# Mutating a nanobody against ribosomal protein uL10

The target is large ribosomal subunit protein uL10 from *Hydrogenovibrio crunogenus*.

Target sequence: MALNIEDKKAVVEEVSAIIAEAGSMVAAEYRGLTVEQLTELRSKAREANVSVRVVKNTLVRRAVAGTKFEDMAETFSGPLIFAFSGEELGNAARVFKDFSKANEALVVKSLSIGEGVMDASQLAAIAALPTYDEALSKLLYVMKEPVAKVARGLVAIKEQKEAEAA

Starting nanobody, numbered sequentially along the chain: DVQLVESGGGLVQPGGSLRLSCAASGFTFSDFAMGWFRQAPGKEREFIGAIDWDGEETFYAISEKGRFTISRDNSKNTLYLQMNSLRPEDTAVYYCAKLKEMGWFEPDSVLYWGQGTLVTVSS

All structures and binding effects described here come from computational prediction, not from laboratory measurement.

## Glu57→Val/Met102→Leu

The binder is first modified through Glu57→Val/Met102→Leu, and its predicted affinity rises sharply. Val57 gives up a salt bridge to target Arg31 but still rests against target Arg31 and Pro79. Leu102 keeps the backbone hydrogen bond to target Val54. Both new side chains also reach target Tyr30, so covering that ring with nonpolar groups probably helps, though neither mutation can be credited alone. This mutant becomes the running best.

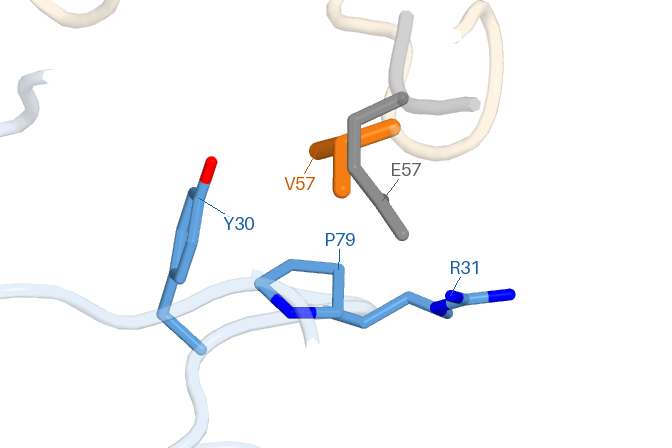
Glu57→Val, with the old side chain in gray, the new one in orange, and target Tyr30, Arg31 and Pro79 in blue. The close-ups each come from a single predicted structure, whose polar contacts are dashed; the text counts only contacts that most of the models share.

## Glu56→Asp/Lys100→Arg

Once Glu56→Asp/Lys100→Arg is introduced, the nanobody is predicted to bind more loosely. The respective salt bridges to target Arg31 and Glu14 survive, but the shorter Asp56 no longer reaches target Pro79. Other contacts shift in both directions, leaving no clear cause. The pair is dropped.

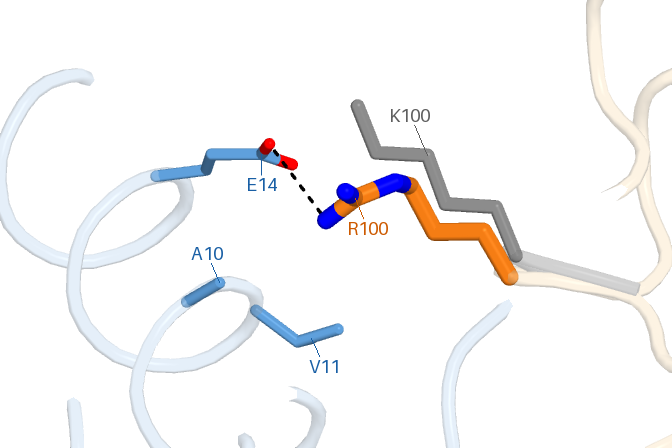
Lys100→Arg beside target Ala10, Val11 and Glu14.

## Phe32→Tyr/Glu56→Phe/Val57→Ala

In the Phe32→Tyr/Glu56→Phe/Val57→Ala mutant, modelled recognition of the target is far poorer. Tyr32 gains hydrogen bonds to target Asn4, but Phe56 cannot form the salt bridge to target Arg31, and Ala57 only grazes the surface that valine covered. Losing both charge pairing and packing around target Arg31 plausibly outweighs the gain.

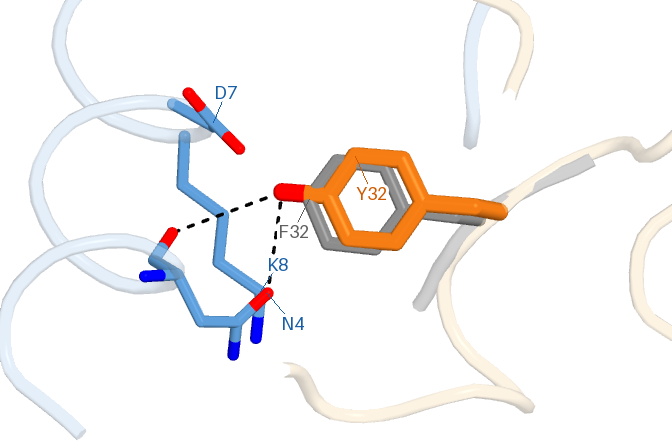
Phe32→Tyr with target Asn4, Asp7 and Lys8.

## Ser30→Asp/Glu56→Asp/Glu101→Asp

Upon Ser30→Asp/Glu56→Asp/Glu101→Asp, the complex is expected to form slightly more readily. Asp30 keeps the backbone hydrogen bond to target Lys56, and Asp56 the salt bridge to target Arg31. Asp101 lets go of target Arg42, stays paired with target Arg53, and adds a hydrogen bond to the backbone of target Val54, which may contribute. All three mutations enter the running best.

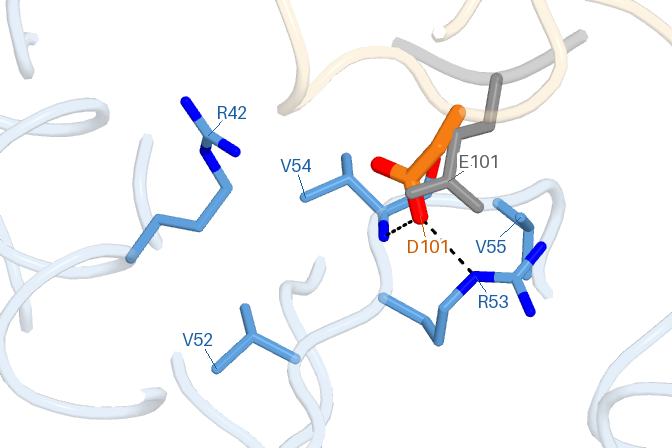
Glu101→Asp with target Arg42 and Val52 through Val55.

## Asp31→Gln/Glu106→Trp

The binder bearing Asp31→Gln/Glu106→Trp is predicted to underperform the running best by a wide margin. Neutral Gln31 gains a hydrogen bond to target Thr58 but forfeits salt bridges to target Lys8 and Lys56. Glu106 pairs with target Arg42, whereas Trp106 finds no lasting partner. Removing two acids that face basic residues is the likely cost.

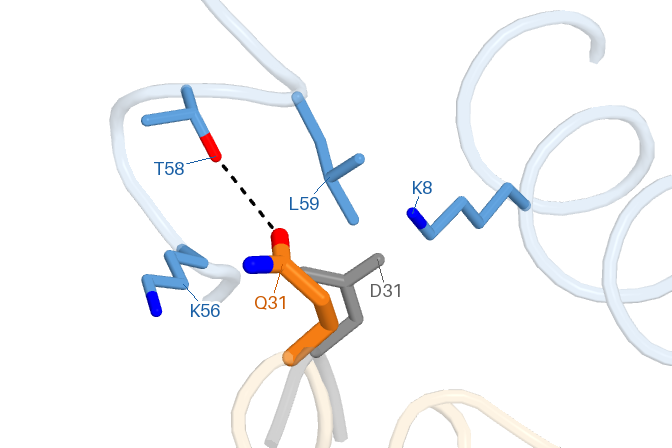
Asp31→Gln among target Lys8, Lys56, Thr58 and Leu59.

## Asp30→Ser

The reversion Asp30→Ser has essentially no computed effect on binding. Either residue hydrogen-bonds to target Lys56 through its backbone, which would explain why the side chain matters little. The running best keeps Asp30.

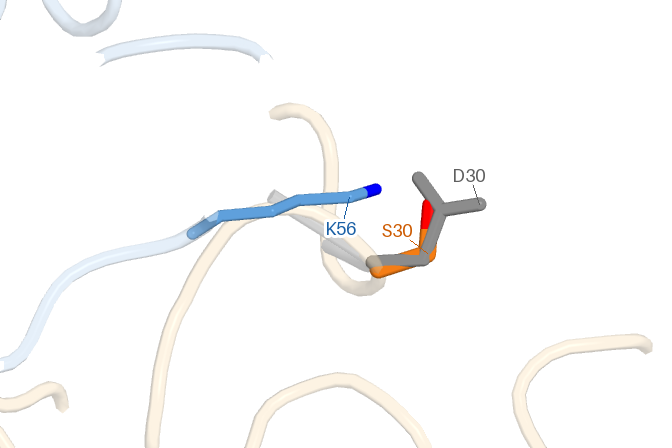
Asp30→Ser next to target Lys56.

## Asp30→Ser/Asp56→Gly/Asp101→Glu

Modified through Asp30→Ser/Asp56→Gly/Asp101→Glu, the binder falls in predicted affinity. Gly56 offers target Arg31 a backbone hydrogen bond in place of a salt bridge. Glu101 still pairs with target Arg53 but loses the hydrogen bond to target Val54. Since Ser30 alone is neutral, the cause probably lies with one or both of the other mutations.

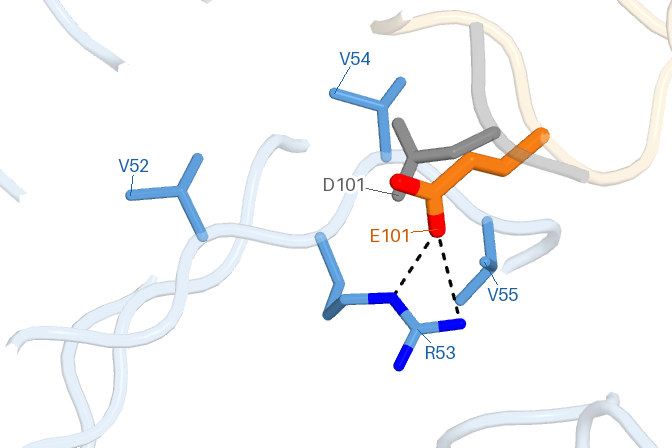
Asp101→Glu along target Val52 through Val55.

## Trp53→Asp

Once Trp53→Asp is made, the nanobody is expected to bind far more loosely. Trp53 lies across target Val54, Val55 and Lys56, and with aspartate there, the binder can no longer be placed reliably on the target. This largely nonpolar patch appears to need broad hydrophobic cover, which a small acid cannot supply even with a lysine nearby.

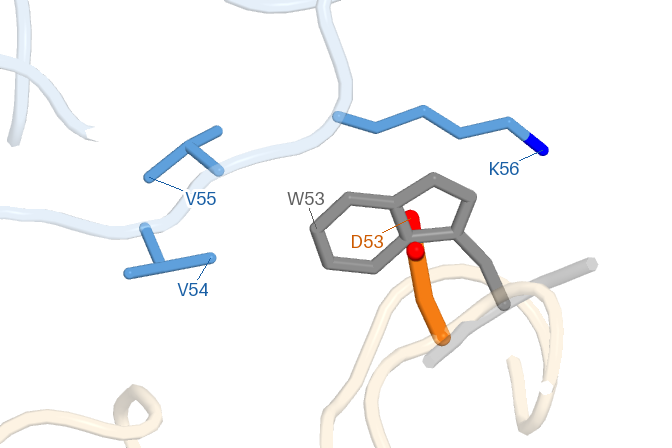
Trp53→Asp with target Val54, Val55 and Lys56.

## Lys100→Ser/Leu111→Asp

In the Lys100→Ser/Leu111→Asp mutant, predicted recognition is intact. Ser100 loses the salt bridge to target Glu14 and only brushes the surface, while neither leucine nor aspartate at binder position 111 makes a persistent contact. That salt bridge seems dispensable, although new contacts from binder Ser25 and Thr28 could be compensating. The running best is unchanged.

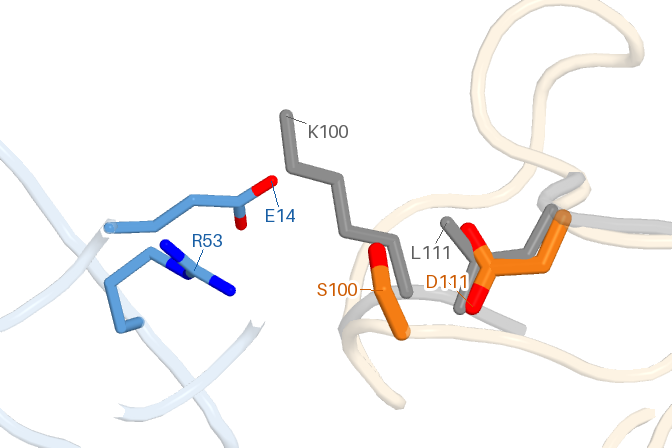
Lys100→Ser/Leu111→Asp with target Glu14 and Arg53.

## Gly26→Thr

Upon Gly26→Thr, the modelled complex forms slightly more readily. Glycine meets target Asn4 through a backbone hydrogen bond, whereas threonine both hydrogen-bonds to it and packs against it. Binder Thr28 also settles against target Asn4, and binder Phe32 against target Lys8, suggesting a snugger fit along this helix. Thr26 joins the running best.

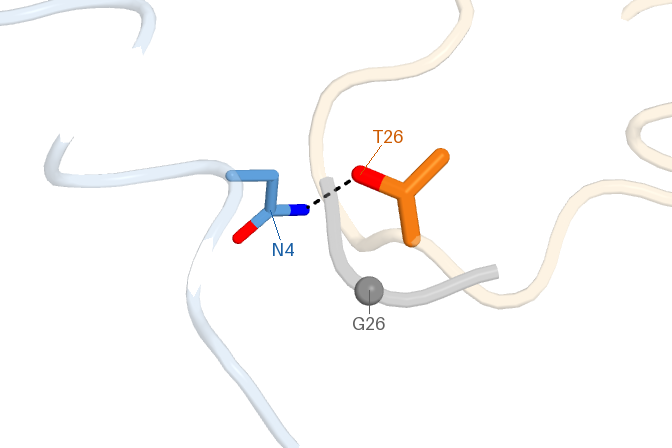
Gly26→Thr beside target Asn4.

## Asp101→Trp/Phe105→Ile

The binder bearing Asp101→Trp/Phe105→Ile falls far short of the running best in the prediction. Trp101 lies along the target strand but loses the salt bridge to target Arg53 and the hydrogen bond to target Val54. Ile105 touches target Thr39 instead of the hydrophobic Val35 and Leu38 that phenylalanine covers. Either loss could be responsible.

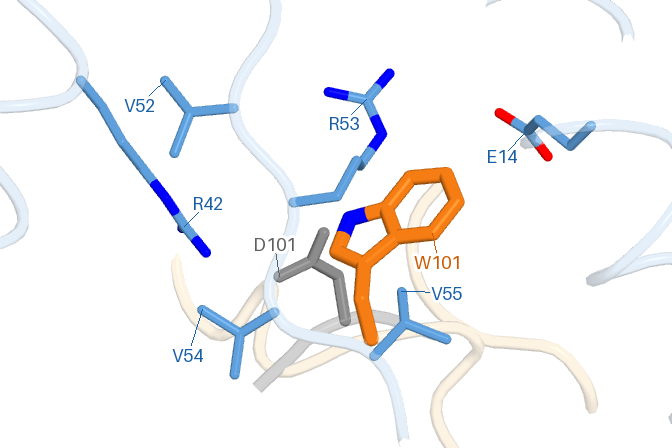
Asp101→Trp with target Glu14, Arg42 and Val52 through Val55.

## Asp31→Gln/Asp56→Gln/Phe59→Leu

Asp31→Gln/Asp56→Gln/Phe59→Leu is computed to be slightly unfavorable. The glutamines stay in contact but give up salt bridges to target Lys8, Lys56 and Arg31. Phe59 spans target Tyr30, Thr34, Val35 and Leu38, while Leu59 reaches only the last. The contacts do not explain why so much loss costs so little, but the mild result suggests that Gln31 is not the whole reason for its steep drop alongside Trp106.

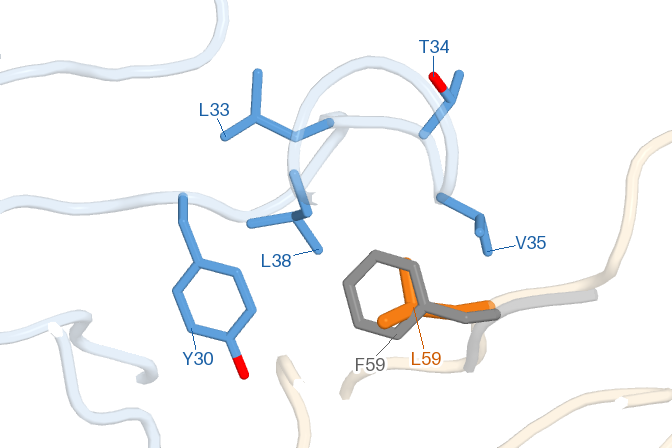
Phe59→Leu with target Tyr30, Leu33, Thr34, Val35 and Leu38.

## Asp101→Gln

When the binder is modified through Asp101→Gln, its predicted affinity holds steady. Gln101 loses the salt bridge to target Arg53 but still leans on that residue and hydrogen-bonds to the backbone of target Val54. Charge therefore seems optional here, though a salt bridge gained between binder Glu106 and target Arg42 may offset the loss. Asp101 stays.

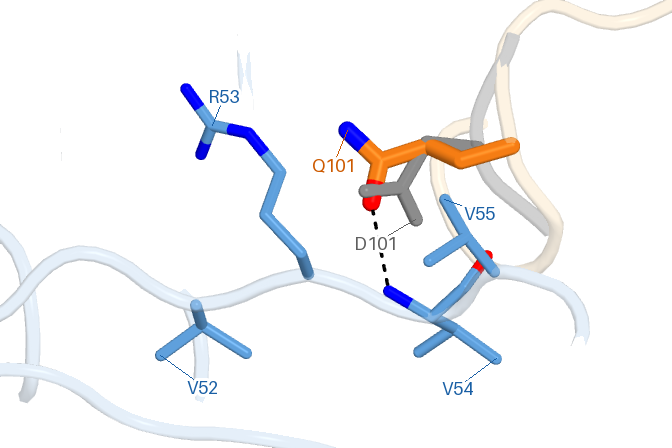
Asp101→Gln along target Val52 through Val55.

## Asp56→Glu

Once Asp56→Glu is in place, the nanobody is predicted to bind much as before. Both acids pair with target Arg31, and an added backbone hydrogen bond to that arginine brings no evident benefit. The length of the acid appears to matter little, and Asp56 is retained.

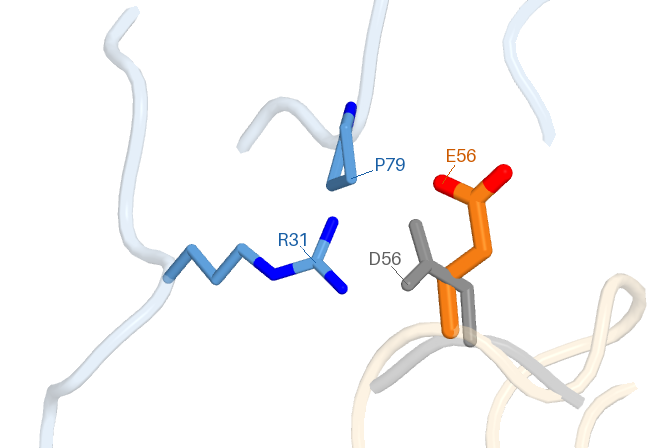
Asp56→Glu near target Arg31 and Pro79.

## Phe32→Asn

In the Phe32→Asn mutant, computed recognition is about the same. The phenyl ring rests on target Asp7, Lys8 and Val11, whereas asparagine merely skims the valine. New hydrogen bonds from binder residues 26 to 28 to target Asn4 and Asp7 may make up for the missing ring. The running best keeps Phe32.

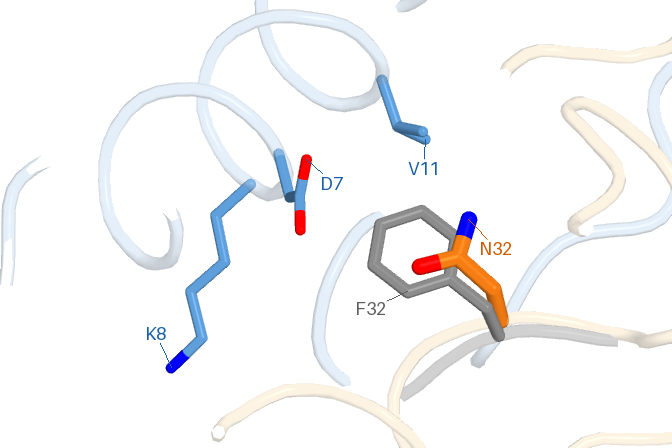
Phe32→Asn with target Asp7, Lys8 and Val11.

## Asp101→Glu/Trp104→Arg

Upon Asp101→Glu/Trp104→Arg, the complex is expected to form about as readily. Arg104 packs against target Arg42 as tryptophan does, but brings like charges together. Glu101 keeps the links to target Arg53 and Val54 and adds a salt bridge to target Arg42, perhaps easing the repulsion. Neither mutation is carried forward.

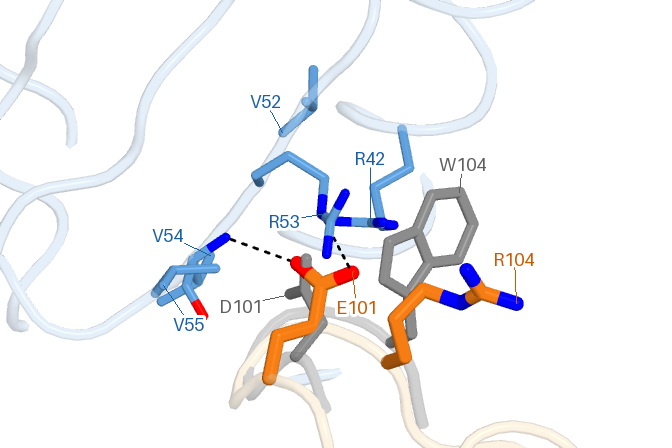
Asp101→Glu/Trp104→Arg with target Arg42 and Val52 through Val55.

## Thr26→Gly/Asp56→Tyr/Leu102→Ile

The binder bearing Thr26→Gly/Asp56→Tyr/Leu102→Ile is predicted to do far worse than the running best. Gly26 loses hold of target Asn4, and Tyr56 trades the salt bridge to target Arg31 for hydrogen bonds and packing. Ile102 keeps leucine's contacts with target Tyr30 and Val54. Because Thr26 alone brings only a slight gain, the missing acid or isoleucine's different branching probably adds to the loss.

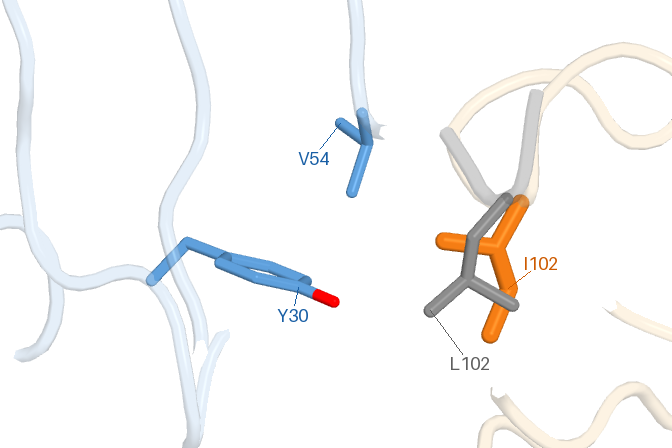
Leu102→Ile with target Tyr30 and Val54.

## Asp31→Glu

Asp31→Glu has no appreciable effect on modelled binding. Glu31 keeps the salt bridge to target Lys56 and still lies against target Lys8, though it no longer pairs with that charge. An acid that reaches target Lys56 may be enough. Asp31 remains.

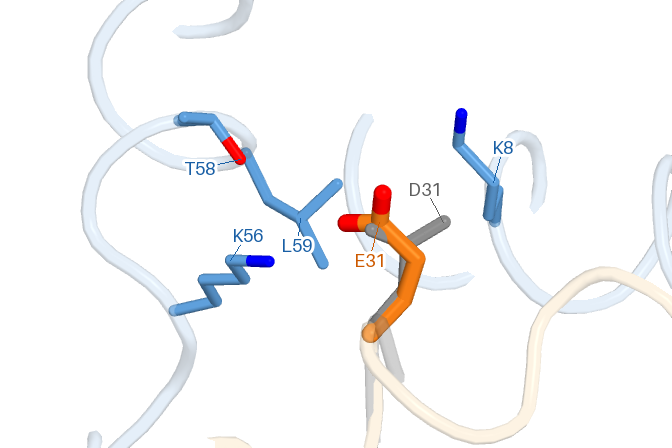
Asp31→Glu among target Lys8, Lys56, Thr58 and Leu59.

## Thr28→Tyr/Leu111→Lys/Tyr112→Asn

With the binder modified through Thr28→Tyr/Leu111→Lys/Tyr112→Asn, predicted affinity stays about level. Tyr28 leaves target Asn4 for target Leu3, Ile5 and Lys8. Asn112 loses tyrosine's hydrogen bond to target Asp7, while Lys111 packs against that aspartate. Gains and losses may cancel, and the running best stands.

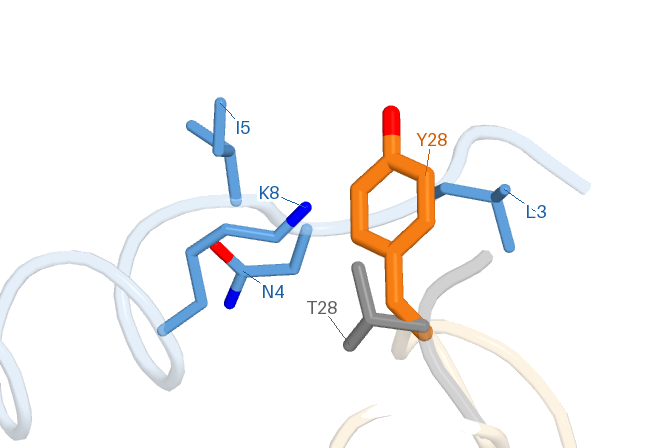
Thr28→Tyr with target Leu3, Asn4, Ile5 and Lys8.

## The best design and what the target wants

The best design overall carries Gly26→Thr/Ser30→Asp/Glu56→Asp/Glu57→Val/Glu101→Asp/Met102→Leu. Its interface is modelled with confidence, and it is predicted to bind far better than the starting nanobody.

Final sequence: DVQLVESGGGLVQPGGSLRLSCAASTFTFDDFAMGWFRQAPGKEREFIGAIDWDGDVTFYAISEKGRFTISRDNSKNTLYLQMNSLRPEDTAVYYCAKLKDLGWFEPDSVLYWGQGTLVTVSS

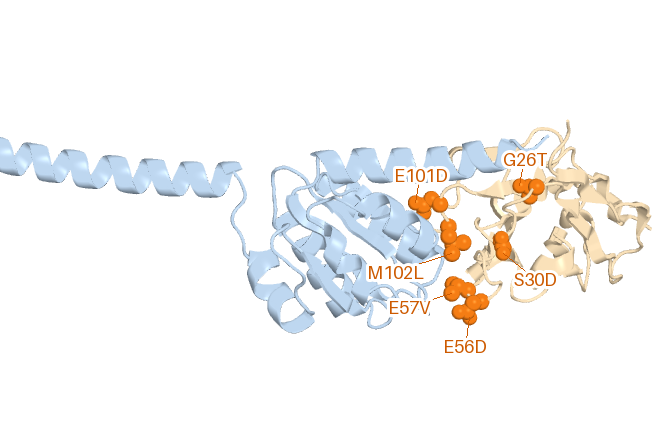
The whole final complex, with the target in pale blue, the binder in pale orange, and side chains that differ from the start as orange spheres.

The predictions chiefly favor hydrophobic cover over target Tyr30, the Val54 and Val55 strand, and the helix face at Val35 and Leu38. On the binder, that means a large aromatic at position 53 and the aliphatic pair Val57 and Leu102, which together give the largest gain. Binder Phe59 and Phe105 also look worth keeping, although each is replaced only alongside other mutations.

Around this core, the predictions favor acids facing the target's basic residues. Aspartate or glutamate serves at binder position 31, opposite target Lys56, and at binder position 56, opposite target Arg31. Every mutant lacking either acid fares worse, though all carry other mutations too. Binder position 101 suits a polar side chain that can hydrogen-bond to the backbone of target Val54, and threonine at binder position 26 adds a little against target Asn4.

Binder positions 28, 30, 32, 100, 104, 111 and 112 each tolerate at least one substitution, alone or in combination. The changes to avoid, by these predictions, are a small acid in place of binder Trp53 and combinations that shrink the hydrophobic side chains or swap interface acids for bulky aromatics.